Our target is the single-stranded DNA-binding protein from Actinomycetota.

Here is its sequence: MEAAVWITGNVGGDVEFRTFGDDVAYASLRVASTPRLRRGGEWVDGATTWLTVTCTRALAENVRSSVKKGDAVVVVGRLRTNRWEDTERGPQERLVLEAMSIGHDLSRGVSEFRRATRSPSEDTSGVGELIQAAEAQDDDQAKVA

And here is the minibinder we start from: NKLKKLEKELLFFPGYDMVAVFEFLKDVEKEGPKKDDKPKLKAYKKNGKDFLKLTANGRKMTFEVQ

The structures and binding effects I describe may be plausible, but all are computed predictions and none has been measured.

The first trial is Tyr16Arg+Asp17Gln+Met18Phe. In the starting binder, our baseline, loop residue Tyr16 grazes the target's Phe20, Tyr26 and Asn82. Its neighbour Asp17 hydrogen-bonds to target Asn82, rests against Trp84 and forms a salt bridge with Arg94, while Met18, in helix 2, lies on target Tyr26, Ala27 and Thr54. On the prediction, I'd call this combination a loser for binding, by a wide margin. No reliable bound structure emerges, so we can't assign the blame to any one change.

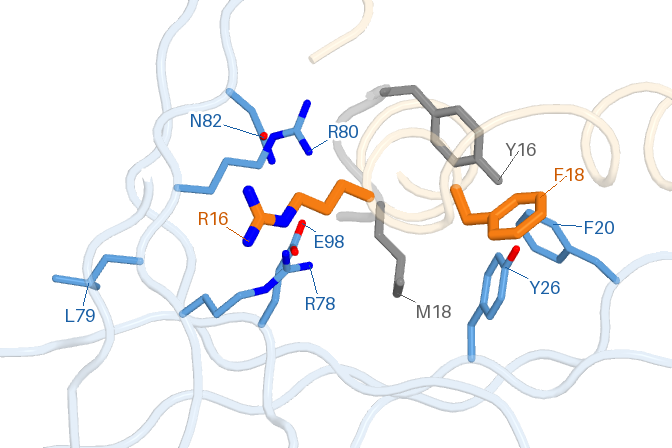
Met18Phe and Tyr16Arg are laid onto the baseline pose near target Phe20, Tyr26, Arg80 and Asn82, with old side chains gray, new ones orange and target residues blue. Dashes in these pictures mark polar contacts in a single prediction; the description keeps to bonds found in a majority of the models.

Trial two is Ala20Tyr, in helix 2, where the alanine's methyl group sits against the target's Trp84. This form of the binder is predicted to grip the target far less tightly. It can't be placed with confidence, and my inference is that a spot that suits a methyl group has no room for an aromatic ring.

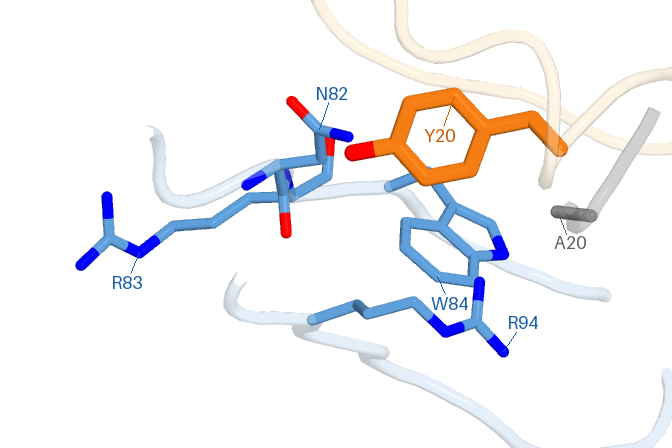
Ala20Tyr is laid onto the baseline pose beside target Asn82, Trp84 and Arg94.

Trial three, Asp17Ser, returns to the aspartate that touches target Asn82, Trp84 and Arg94. We examine predicted binding, and the result is rough parity with the baseline, so aspartate stays. Serine keeps the hydrogen bond to Asn82 but gives up the packing and the salt bridge, and some contacts come and go elsewhere. That suggests the negative charge here is dispensable, however attractive the salt bridge looks.

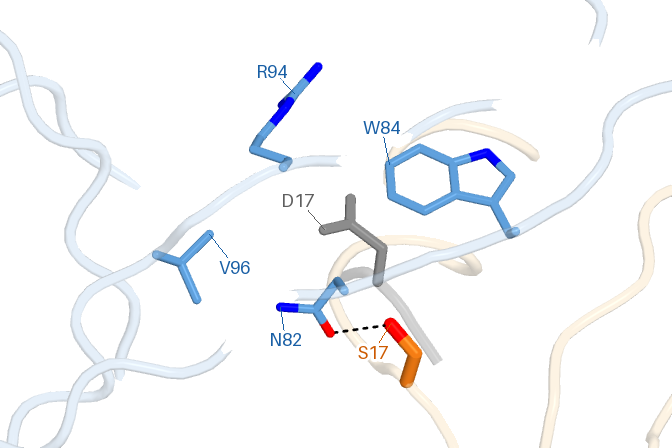
Asp17Ser is shown with target Asn82, Trp84, Arg94 and Val96.

Trial four is Met18Gln, at the methionine lying on target Tyr26, Ala27 and Thr54. Against the baseline, I log its computed binding as about equivalent, and we keep methionine. Glutamine still reaches Tyr26 and Thr54, so this site seems to accept a polar side chain of similar length and flexibility.

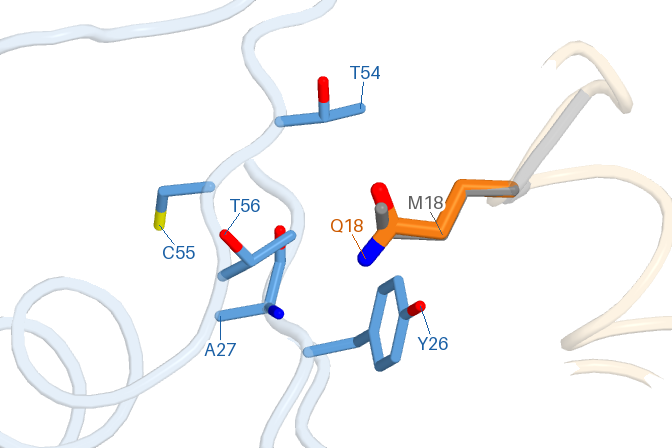
Met18Gln is shown with target Tyr26, Ala27 and Thr54.

Trial five is Phe22Met. This helix 2 ring lies across the target's Glu16, Phe17, Arg18, Phe20 and Tyr26. For predicted binding, the change is beneficial, and it enters the baseline. Methionine retains Glu16, Phe17 and Phe20, and elsewhere the backbone of binder Gly15 gains a hydrogen bond to target Arg80. Perhaps a flexible hydrophobic chain lets the binder settle more comfortably than a rigid ring does, even while touching less of the target.

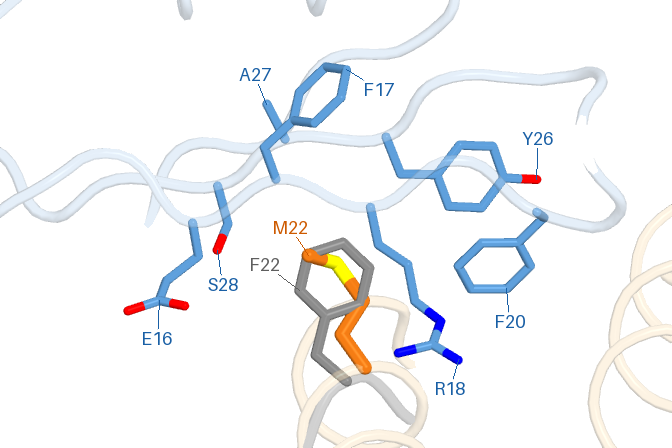
Phe22Met is shown with target Glu16, Phe17, Arg18, Phe20 and Tyr26.

Trial six, Lys26Leu, is one helical turn along, where lysine forms a salt bridge with target Glu16. I'd call this a heavy loser for predicted binding. Leucine finds target Tyr26, but the charge pair is gone, as are backbone hydrogen bonds from binder Gly15 to target Arg80 and from binder Lys60 to target Thr87. The lysine probably helps position the whole binder.

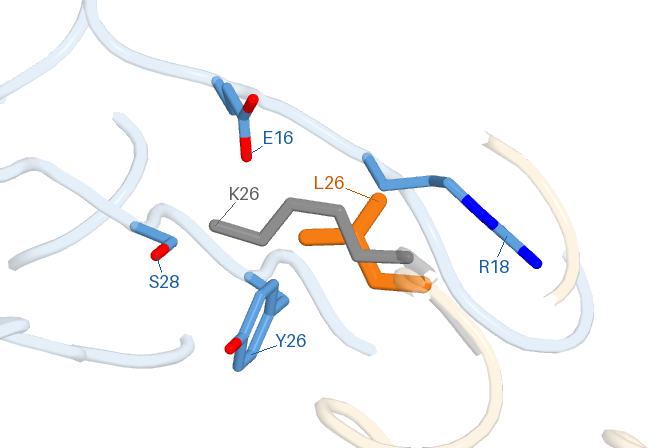
Lys26Leu is shown near target Glu16 and Tyr26, with the old binder laid onto the new pose.

Trial seven is Leu10Phe+Asp17Trp+Met22Lys. Leu10, in helix 1, touches target Phe20; Asp17 meets target Asn82, Trp84 and Arg94; and Met22 covers target Glu16, Phe17 and Phe20. This form is expected to hold the target much less tightly, and it yields no dependable complex. Added bulk or a charge on a hydrophobic patch could be responsible, but we can't separate them.

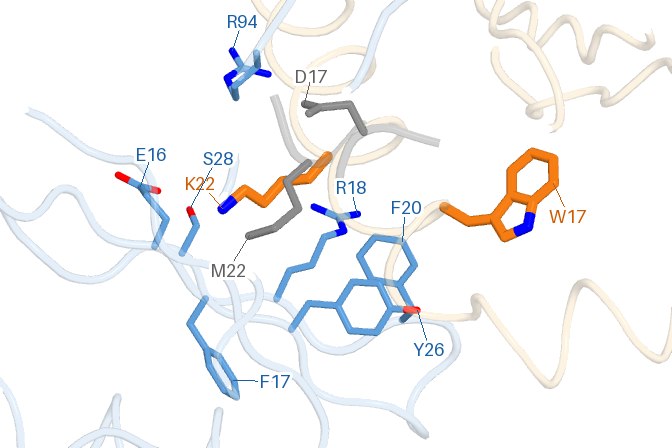
Met22Lys and Asp17Trp are laid onto the baseline pose near target Glu16, Phe17, Phe20 and Arg94.

Trial eight, Arg59Leu, takes us to the binder's strand 3, where arginine pairs with target Glu88. When we look at modelled binding, the result is a large loss relative to the baseline. Leucine leans on target Trp84 and Asp86, and the binder shifts. New salt bridges form, but binder Gly15 and Asp17 lose their hydrogen bonds to target Arg80 and Asn82. I infer that the positive charge helps anchor this strand beside an acidic stretch of the target.

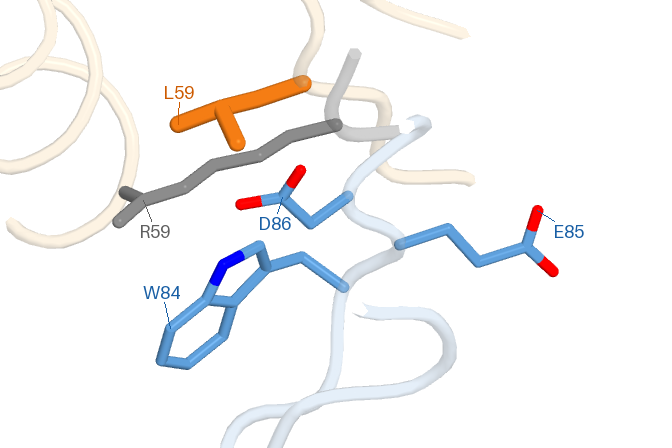
Arg59Leu is shown near target Trp84, Glu85 and Asp86, with the old binder laid onto the new pose.

Trial nine is Leu11Ile+Leu25Asn+Glu64Leu. Leu11, in helix 1, nestles against target Phe20, Val24 and Tyr26. Leu25, in helix 2, contacts target Arg18 and Phe20, and Glu64, in strand 3, just brushes target Arg83. The prediction goes down as far worse than the baseline. There is no trustworthy pose to inspect, though disturbing both leucines around Phe20 is a plausible cause.

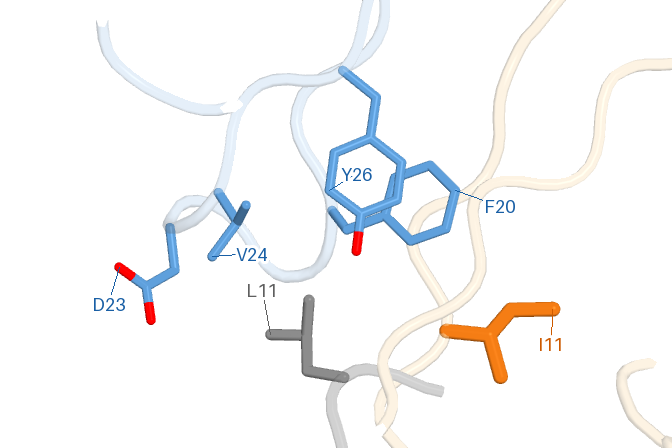
Leu11Ile is laid onto the baseline pose beside target Phe20, Val24 and Tyr26.

Trial ten is Gly58Ala+Arg59Glu. The loop glycine hardly reaches target Thr87, and the arginine has its salt bridge to target Glu88. For computed binding, the pair is strongly detrimental, and the binder's placement becomes uncertain. Glutamate may be repelled by the target's acidic residues, but alanine could also strain a loop that relies on glycine's flexibility.

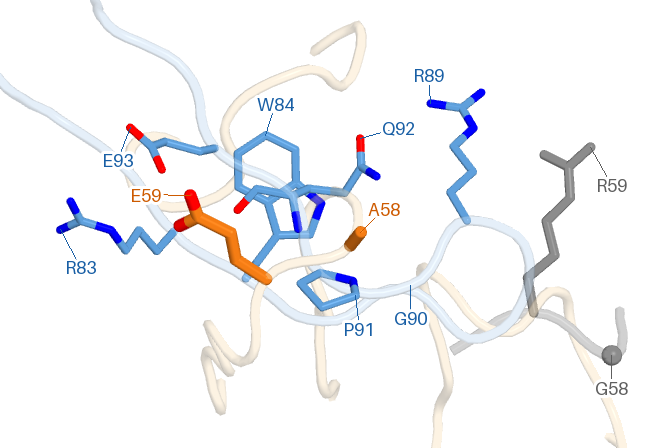
Arg59Glu and Gly58Ala are laid onto the baseline pose with target Arg83, Trp84 and Arg89.

Trial eleven is Asp17Leu+Arg59Met. Both old residues make salt bridges, to target Arg94 and Glu88 respectively, and Asp17 also hydrogen-bonds to target Asn82. I'd call this a big loser for predicted binding. No convincing complex forms. Neither new side chain can make those polar contacts, and the Arg59Leu result suggests that losing the arginine might be enough.

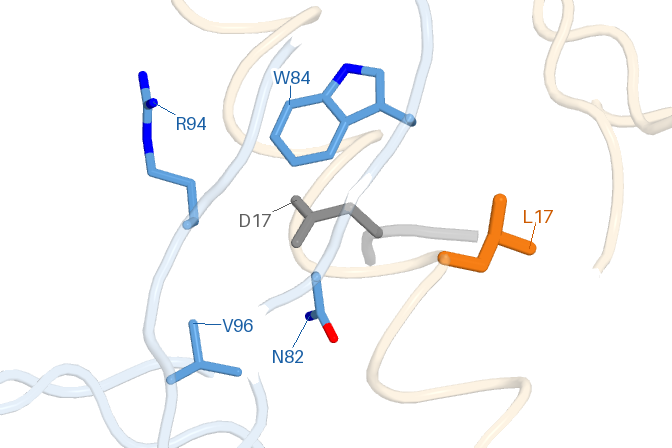
Asp17Leu is shown with target Asn82, Trp84, Arg94 and Val96.

Trial twelve is Pro14Tyr+Met61Leu. Pro14 is in a loop and has no consistent contact with the target, while Met61, in strand 3, rests on target Trp84 and Asp86. This form is predicted to grip more tightly, so both changes join Phe22Met in the baseline. Tyr14 lies against target Arg80 and hydrogen-bonds to it, and Leu61 keeps only Asp86. An aromatic ring with a hydroxyl is a natural partner for arginine, which makes tyrosine a tempting explanation, but neither change is tested alone.

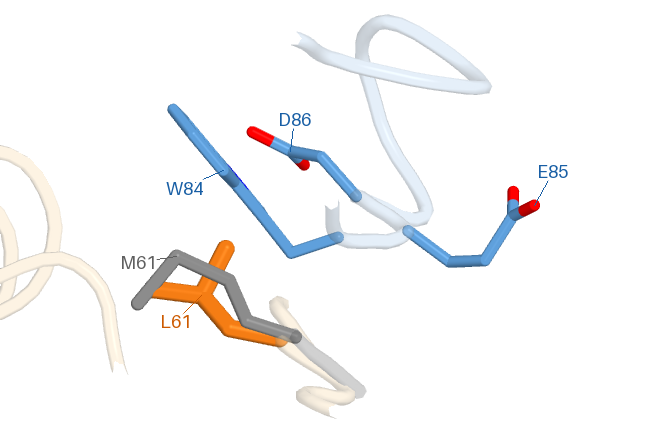
Met61Leu is shown with target Trp84, Glu85 and Asp86.

Trial thirteen is Val21Leu+Leu25Glu. Both old residues reach from helix 2 to target Phe20, and Leu25 also touches target Arg18. We examine predicted binding and find a large loss against the baseline. The complex is too uncertain to read contacts from. Leucine may crowd Phe20, or glutamate may pay a price for shedding water beside that ring, even with Arg18 nearby.

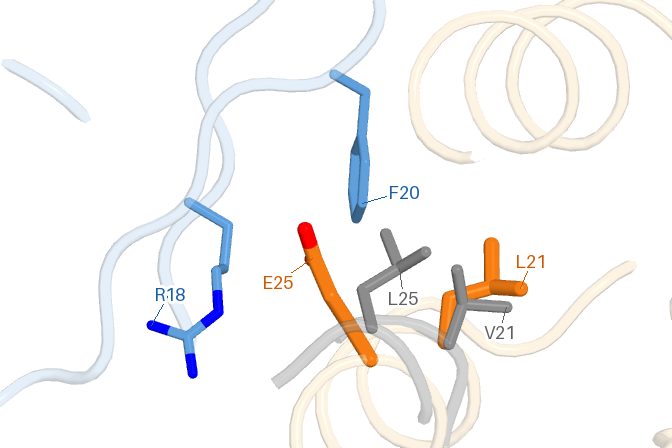
Leu25Glu and Val21Leu are shown with target Arg18 and Phe20.

Trial fourteen is Lys53Asp+Lys60Thr+Thr62Ile. Lys53, in strand 2, makes no lasting target contact. In strand 3, Lys60 and Thr62 pair backbone to backbone with target Thr87 and Glu85 respectively, and Lys60 also leans on Thr87. I log the predicted binding as better, and all three changes enter the baseline.

The backbone pairing survives, Ile62 adds packing against Glu85, and Asp53 still has no regular partner on the target. Binder Met22 now reaches target Arg18 and binder Leu61 reaches target Trp84, although binder Tyr16 loses a hydrogen bond to target Tyr26. Threonine and isoleucine are beta-branched and suit strands, so a steadier, better-packed strand is a reasonable guess, with the credit going to the set.

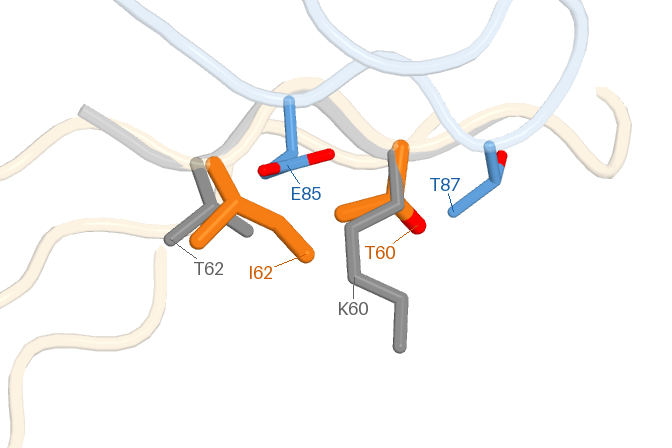
Lys60Thr and Thr62Ile are shown with target Glu85 and Thr87.

Trial fifteen is Lys4Tyr, in helix 1, where lysine touches Asp22 in a target loop and forms a salt bridge with it. For modelled binding, the change is roughly neutral, and lysine stays. Tyrosine lies against target Gly21 and Asp22, while binder Lys8 picks up a salt bridge to target Asp23. Those gains may offset the lost charge pair.

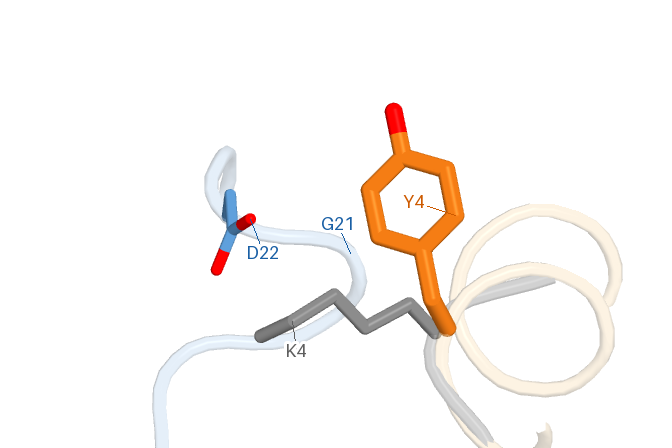
Lys4Tyr is shown with target Gly21 and Asp22.

Trial sixteen is Lys4Leu+Glu7Ser+Leu11Ile, all in helix 1. Lys4 pairs with target Asp22. Glu7 forms a salt bridge with target Arg18, touches Phe20 and hydrogen-bonds to the backbone of Gly21. Leu11 sits on target Phe20, Val24 and Tyr26. I'd call this set a loser for predicted binding, and by a long way.

Leu4 only skims the target, Ser7 keeps just Phe20, and Ile11 keeps just Val24. Binder Leu10, Val21 and Met22 all lose touch with target Phe20 as well. The cluster around that ring appears to loosen, though we can't say which change sets it off.

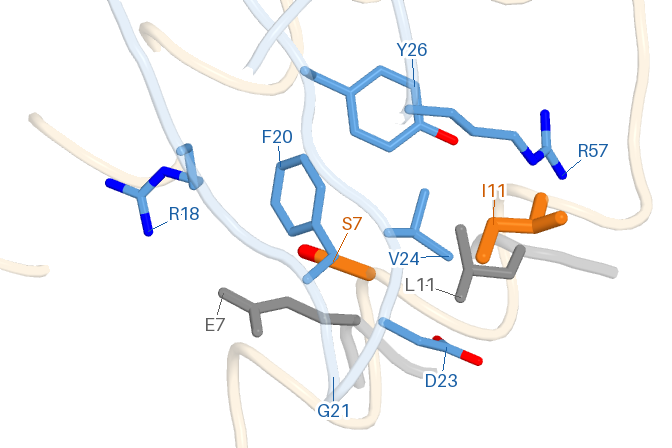
Leu11Ile and Glu7Ser are shown with target Arg18, Phe20, Gly21, Val24 and Tyr26.

The best design overall is therefore the one from trial fourteen, carrying Pro14Tyr+Phe22Met+Lys53Asp+Lys60Thr+Met61Leu+Thr62Ile. It is predicted to bind far better than the starting design, and its interface is modelled with confidence.

Here is its sequence: NKLKKLEKELLFFYGYDMVAVMEFLKDVEKEGPKKDDKPKLKAYKKNGKDFLDLTANGRTLIFEVQ

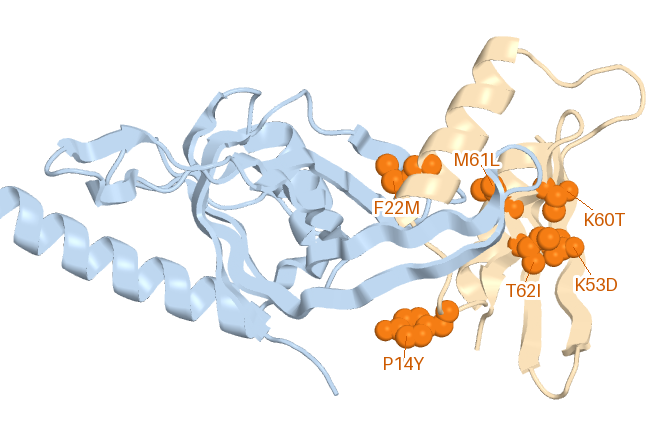
The whole final complex is shown with the target pale blue, the binder pale orange and the side chains that differ from the start as orange spheres.

So what does this target want? The predictions favor a hydrophobic cradle around its Phe20, built from binder Leu10, Leu11, Val21, Met22 and Leu25, with methionine preferred to phenylalanine at position 22. Complementary charges line the rim: binder Glu7 and Glu29 meet target Arg18, and binder Lys26 meets target Glu16.

They also favor a binder strand paired with the backbone of target Glu85 and Thr87, with Thr60 and Ile62 along it and Arg59 near target Asp86 and Glu88. Target Trp84 is covered by the binder's small Ala20 and hydrophobic Leu61 and Phe63. Binder Tyr14 is favored only as part of a pair, and its contact with target Arg80 is not among the final interface's steady ones.

There is some freedom at binder positions 4, 17 and 18, where tyrosine, serine and glutamine respectively leave predicted binding about the same. What the predictions warn against most directly is a bulky ring in place of binder Ala20, and trading the positive charge of Lys26 or Arg59 for leucine. With less certainty, because those changes come in groups, they also advise against putting polar or bulkier side chains into the cradle around the target's Phe20.